The target is a DUF479 domain-containing protein: MNFLAHLLLADDSAASRIGNLLGDFARGPIEQHCASFPKEVVRGIQMHRFIDGFTDSHPAFLRCRRMIHPERRRFAGIMVDLFWDHFLSIHWKDYHASPLETFCQQIYSEMEDHPEWLAGRLGKMFPIMKRENWLMRYSTLEGMALTLEEVSHRSPRIRPIAKGMEDLTSNYEALDSQFQVFMPELLAFVHRWKINNPA

The starting binder is a nanobody, numbered sequentially along its chain: QVQLQESGGGLVQAGGSLRLSCAASGSISSIFRMGWYRQAPGKQRELVAAILFAGFTSYANSVKGRFTISRDNAANTVYLQMNSLKPEDTAVYYCNVILINRERRRSRYWGQGTQVTVSS

Folding the sequences together gives this model.
């Protein structure tokens, strides 16, 4: 899953949400982060890693990766992560009472209030993420196209994903169907994880 | 089919409390989400509280900290505890249930609504 799903599944606190964002950037054993961040932020990093592990091995995720065109398939994991945040945004009212834009603005406000937790690359990304409203990009096909285009410029190897909107639109209903199989199981997994790893 | 019966609405003074309940009956498959919407005169219906089958809860910002959603799974009943009520909470409150079937298709059911009026 990408940014939006990790934010949804976090505990209802700024620390848990920012910790879940940090999971894409915080490398190495979890204990190395205990000196740098509060306990609840570190728990968010941990939660992020378990969510990614559950997602990466899930049959619905693997089925979606096989829908990606062969020329882009080495990057299918990244692409399906982005596509599933699109479907989460489309179905948002089934998952959360607050409107998506309001939820995104709360997260930007929380990040502004806690610059000490925005370590490394996340801290460098945040001003652009807020200014360009990256979290809302998932909600439209135009925003998804922009996201794929920007990621395609990271290196010559990943450039083929610039045409990844072809995979999203050609497989739209099938990708959405697998997302809807997956999300209830992810919710159940995270619920059990929180019981076993109380805040 | 599924029938939803709300109760617990009424008239209350500002600062007061009410507890809404909604009992689901009929062919209850797997409940994905139970929630409470409200609609004030001249406004669109808004989701104010939701509880997912896995226990995740969420709230509209206008009610967060004042309203608490909970459920009794054995009774297929969802509750909304409304504290520190304000005149702007005056609305018809609707129960909404999303079921998910064995084919992962979702179906949505609505109650008839219960009036909450907060005076002064």

All structures and outcomes here come from computed predictions of the interface, not from measurement.

## Mutant 1

We begin with p.Ile100Ala+p.Arg106Leu, both in the binder's CDR3. Ile100 only grazes target Pro184, while Arg106 forms a salt bridge with target Asp94 and hydrogen bonds to Tyr95 and Gln180. Computed against the baseline, our starting design, the pair is strongly negative for binding.

Ala100 finds no steady partner and Leu106 merely brushes Asp94 and Gln180. Binder Phe32 also loses target Leu187, and binder Arg33 and Ile98 stop packing on Asp94. Leucine cannot replace arginine's polar bonds, a plausible cause, but the two mutations are not separated here.

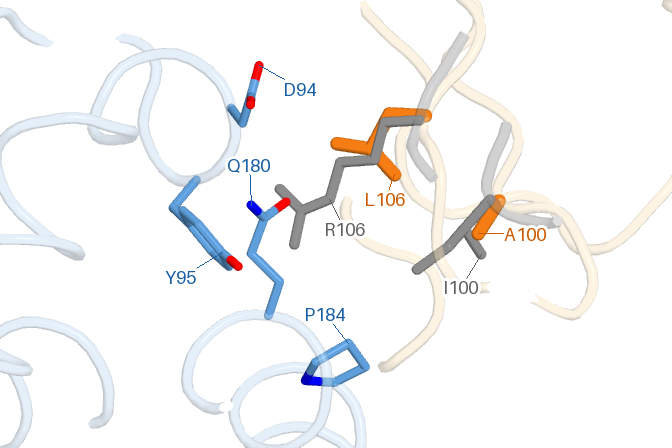
p.Ile100Ala+p.Arg106Leu near target Asp94, Tyr95, Gln180 and Pro184, with old side chains gray, new ones orange and target residues blue. Here and below, any dashes link polar atoms that lie close in one sampled model; the text follows the consensus of the predictions, so the two can differ.

## Mutant 2

The binder is changed by p.Phe32Pro, removing a CDR1 ring that rests against target Asp94, Tyr95 and Leu187. The prediction is a severe impairment of binding.

The nanobody docks differently, with Pro32 against target His153. Proline both removes the aromatic surface and constrains the backbone, and either could undo the original fit.

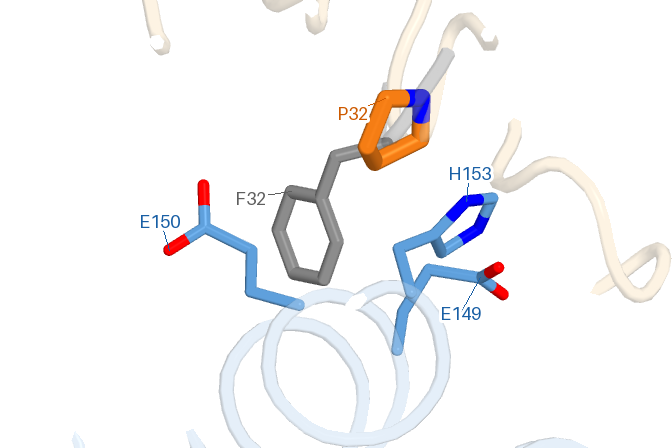
p.Phe32Pro near target Glu149, Glu150 and His153, with the old binder laid onto the new pose.

## Mutant 3

In p.Arg33Tyr+p.Arg106Met, the binder gives up two arginines. Arg33 in CDR1 hydrogen bonds to the backbone of target Lys93 and lies against Asp94, while Arg106 bonds to Asp94, Tyr95 and Gln180. Predicted binding is judged far worse than the baseline's.

The model cannot place this mutant reliably. Removing two positive charges beside an aspartate is a likely cause, though we cannot apportion the blame.

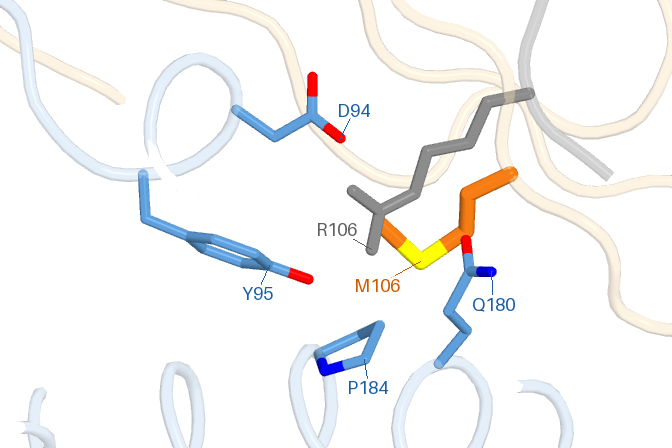
p.Arg106Met near target Asp94, Tyr95, Gln180 and Pro184.

## Mutant 4

Now look at p.Arg104Gly in CDR3, where the arginine leans on target Val181 and forms a salt bridge with Glu185. The predicted call is enhanced binding, and this becomes the baseline.

Gly104 only skims target Gln180 and Val181, but binder Phe32 gains packing on Pro184, and Arg106 on Gln180. Perhaps shedding the long side chain lets the loops settle, which outweighs an exposed salt bridge.

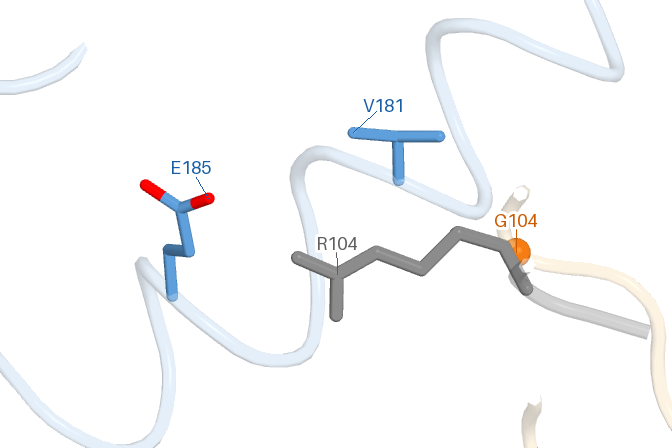
p.Arg104Gly near target Val181 and Glu185.

## Mutant 5

The mutation p.Phe56Ile replaces a CDR2 ring that covers target Leu9, Leu187 and Val190. With it, the binder is expected to underperform the baseline badly.

Ile56 keeps just a glancing contact with Leu187, and binder Phe53 comes away from target Pro184 and Leu187. Isoleucine is hydrophobic too, but seems too short to span this patch and support its neighbor.

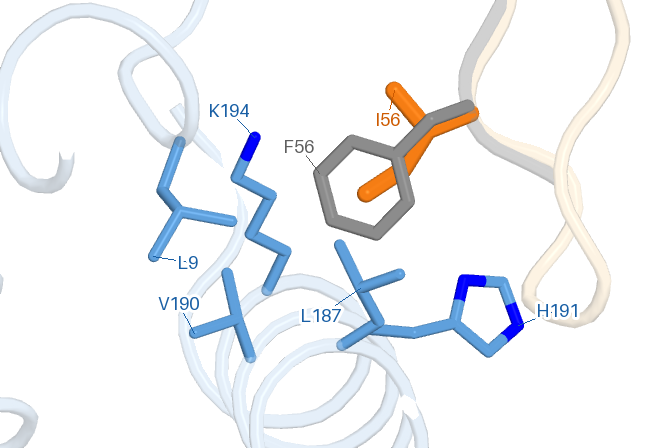
p.Phe56Ile near target Leu9, Leu187, Val190, His191 and Lys194.

## Mutant 6

Here we have p.Ala54Gly+p.Arg108Tyr. Ala54 in CDR2 touches target Leu187 and His191 and hydrogen bonds to His191 through its backbone, and Arg108 in CDR3 pairs with target Asp94. According to the prediction, this mutant binds far worse than the baseline.

No dependable docking emerges. Tyrosine cannot supply the charge and glycine may loosen CDR2, but this pair alone does not say which matters.

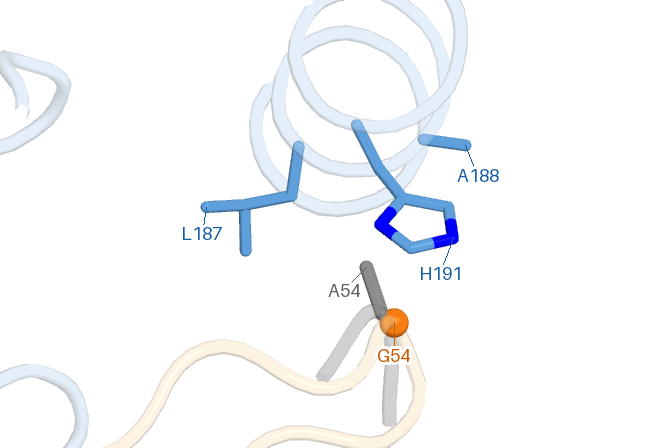
p.Ala54Gly near target Leu187, Ala188 and His191, with the mutant laid onto the earlier design's pose.

## Mutant 7

With p.Phe53Ile, we alter a CDR2 residue lying on the target helix at Pro184, Leu187 and Ala188. The computed effect is positive for binding, so Ile53 joins Gly104 in the baseline.

Ile53 packs on Leu187 alone, while binder Ile100 now settles on Pro184. The smaller hydrophobic side chain may let CDR3 approach the helix more closely.

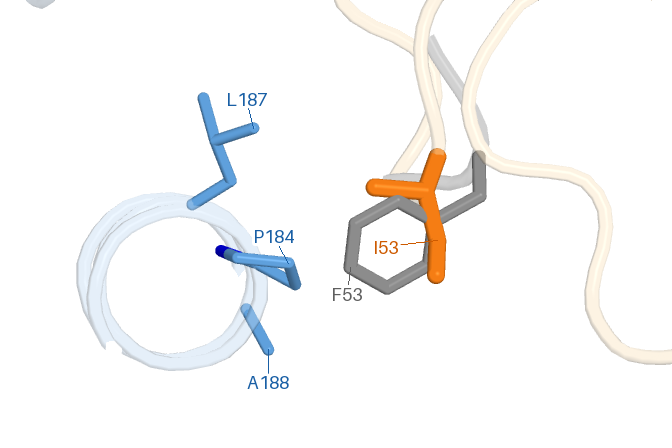
p.Phe53Ile near target Pro184, Leu187 and Ala188.

## Mutant 8

The binder is changed by p.Ala54Gly alone, where alanine now packs on target His191 and bonds to it through the backbone. No net effect on binding is predicted, and the baseline keeps alanine.

Gly54 loses the packing but retains the hydrogen bond, so the methyl group looks dispensable. That points to p.Arg108Tyr as the trouble in mutant 6, although the baseline has since changed.

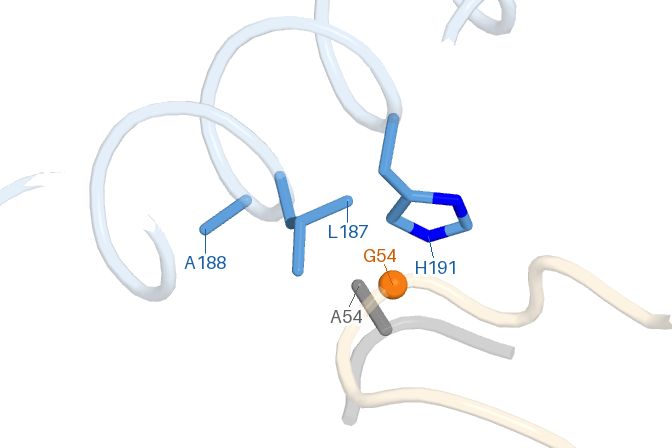
p.Ala54Gly near target Leu187, Ala188 and His191.

## Mutant 9

We return to p.Phe56Ile, now alongside Ile53, with the ring contacting target Leu9, Leu187, Val190 and His191. Its predicted binding is judged worse than the baseline's.

Ile56 hardly reaches Leu9 and Leu187, and binder Ile100 slips off target Pro184. In both backgrounds, then, this patch appears to need the ring's breadth.

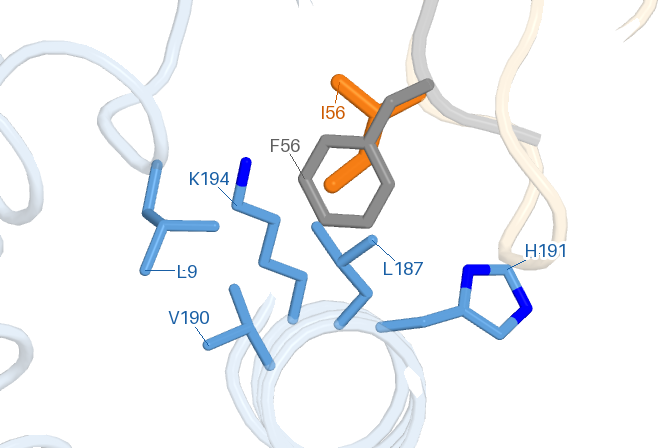
p.Phe56Ile near target Leu9, Leu187, Val190, His191 and Lys194.

## Mutant 10

Consider p.Arg108Ala, at the CDR3 arginine that pairs with target Asp94. The predicted call is reduced binding.

Ala108 makes no lasting contact with the target. Unlike the salt bridge from position 104, this one seems to earn its place.

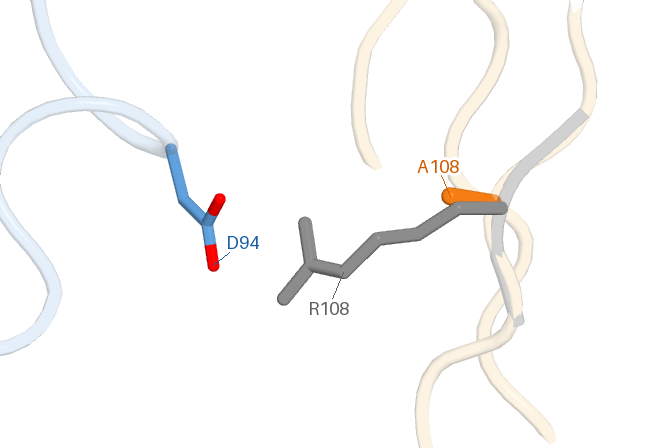
p.Arg108Ala near target Asp94.

## Mutant 11

The pair p.Phe32Thr+p.Ile98Ser puts small polar residues in CDR1 and CDR3. Phe32 spans target Asp94, Tyr95, Pro184 and Leu187, and Ile98 rests on Asp94. With both mutations included, the binder is expected to fall far below the baseline.

The model settles on no convincing arrangement. Lost hydrophobic packing is the likely reason, consistent with mutant 2, but neither mutation is isolated.

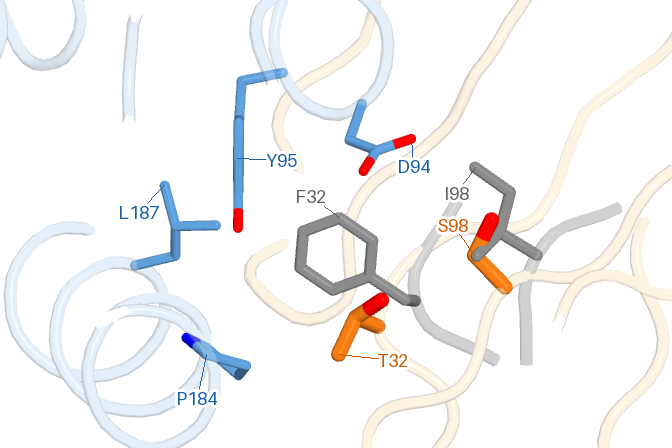
p.Phe32Thr+p.Ile98Ser near target Asp94, Tyr95, Pro184 and Leu187.

## Mutant 12

Next is p.Arg106Tyr. In the current baseline, this arginine hydrogen bonds to target Tyr95 and lies along Gln180, without its earlier salt bridge. According to the prediction, the mutant binds much worse.

Tyr106 packs on Gln180 and hydrogen bonds to it, but loses Tyr95. Those contacts hardly explain so large a drop. A flexible, positive side chain may simply suit the neighborhood of Asp94 better than a neutral ring.

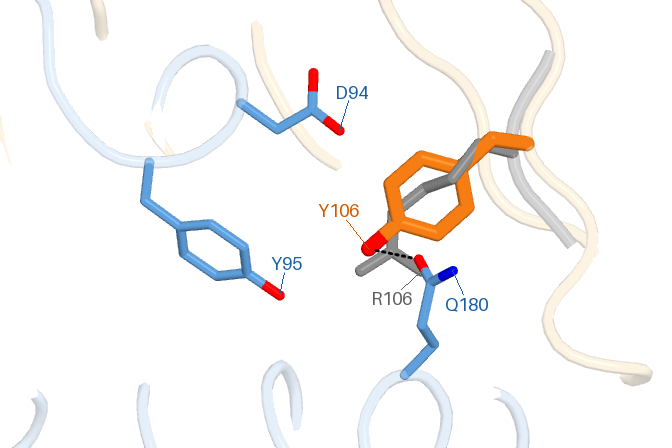
p.Arg106Tyr near target Asp94, Tyr95 and Gln180.

## Mutant 13

In p.Ile100Gln, an amide replaces the CDR3 side chain that sits on target Pro184. Computed against the baseline, it is about flat for binding and is not kept.

Gln100 hydrogen bonds to the backbone of target Gln180, while binder Arg106 loses its packing on that residue. The gain and losses appear to cancel.

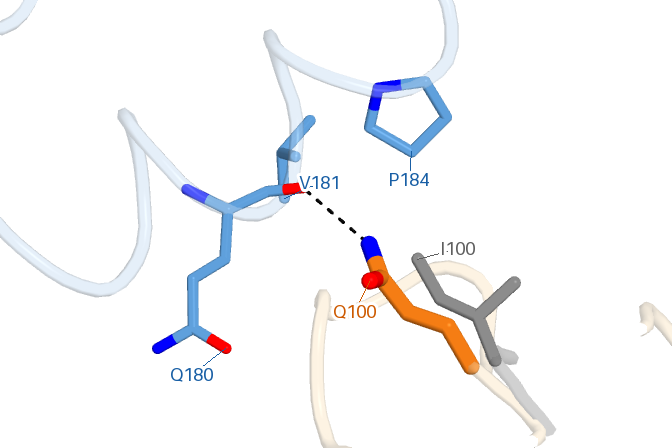
p.Ile100Gln near target Gln180, Val181 and Pro184.

## Mutant 14

The binder is changed by p.Arg33Ser, shortening the CDR1 residue that bonds to the backbone of target Lys93 and packs on Asp94. What follows is a large predicted impairment of binding.

The docking becomes uncertain. Serine presumably lacks the reach and charge to hold this site, and the loss of Arg33 could by itself account for mutant 3.

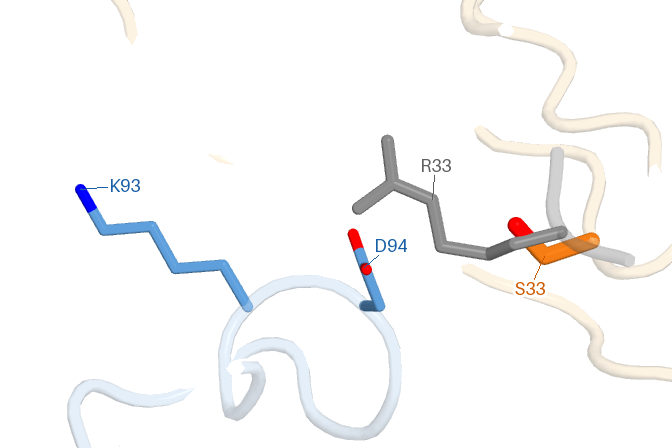
p.Arg33Ser near target Lys93 and Asp94.

## Mutant 15

The mutation p.Gly104Ala adds a methyl group where CDR3 lightly touches target Gln180 and Val181. Predicted binding is judged roughly equivalent, and glycine stays.

Ala104 packs on Val181 to no evident benefit. The gain in mutant 4 therefore probably comes from removing arginine rather than from glycine's special flexibility.

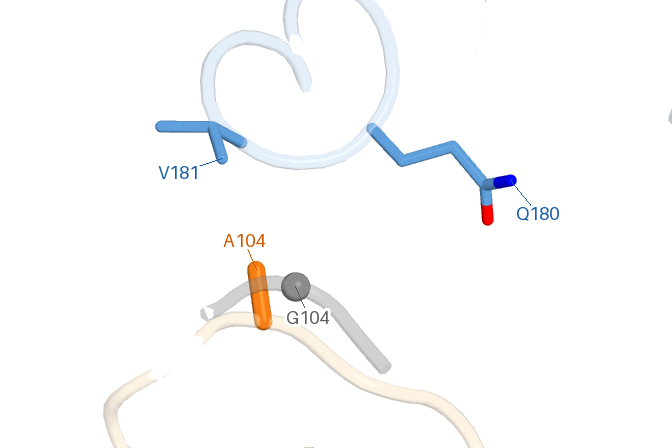
p.Gly104Ala near target Gln180 and Val181.

## Mutant 16

Now take p.Ala54Gly+p.Arg106Lys. Binder Ala54 packs on and bonds to target His191, while Arg106 bonds to target Tyr95 and lies along Gln180. The predicted call is enhanced binding, and both mutations enter the baseline.

Gly54 keeps the backbone bond to His191, and Lys106 forms a salt bridge with Asp94 and a hydrogen bond to Gln180. Since p.Ala54Gly alone is neutral on this same baseline, lysine probably supplies the gain, its compact charged tip perhaps fitting better between these partners.

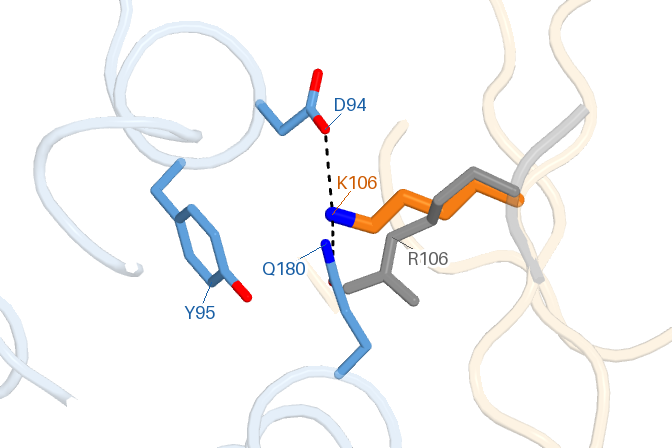
p.Arg106Lys near target Asp94, Tyr95 and Gln180.

## What the target wants

The best design carries p.Phe53Ile+p.Ala54Gly+p.Arg104Gly+p.Arg106Lys. It is predicted to bind far better than the start, with a confidently modelled interface.

Its sequence is: QVQLQESGGGLVQAGGSLRLSCAASGSISSIFRMGWYRQAPGKQRELVAAILIGGFTSYANSVKGRFTISRDNAANTVYLQMNSLKPEDTAVYYCNVILINREGRKSRYWGQGTQVTVSS

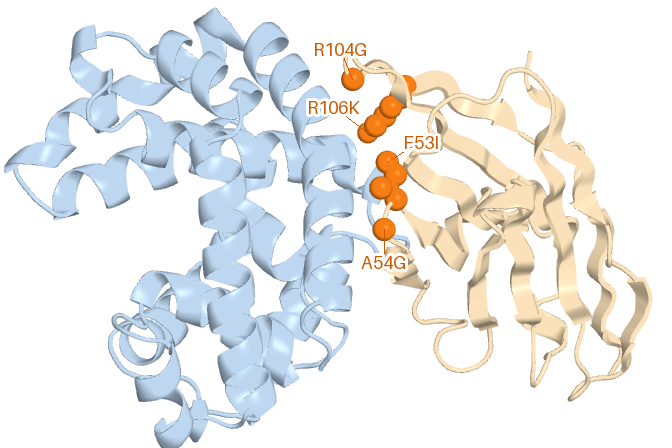
The whole final complex, with the target pale blue, the binder pale orange and the side chains that differ from the start as orange spheres.

The predictions favor long, positive side chains around target Asp94: binder Arg33, which also holds the Lys93 backbone, Arg108, and Lys106, which also reaches Gln180. Every mutant that removes one of these charges fares worse.

They also favor hydrophobic cover around target Leu187. Binder Phe32 spans from Tyr95 to the target helix at Pro184 and Leu187, and Phe56 covers Leu9, Leu187 and Val190. At binder position 53, isoleucine is preferred to phenylalanine.

Small residues suit binder position 54, whose backbone bonds to target His191, and position 104, while position 100 accepts isoleucine or glutamine. Binder Leu47, Leu52, Ser58 and Lys64 also contact the target but are untested, and Ile98 is changed only in a pair.

On these predictions, avoid neutralizing the charges around target Asp94, replacing the rings at binder positions 32 and 56 with smaller side chains, or restoring arginine at 104 just for its salt bridge.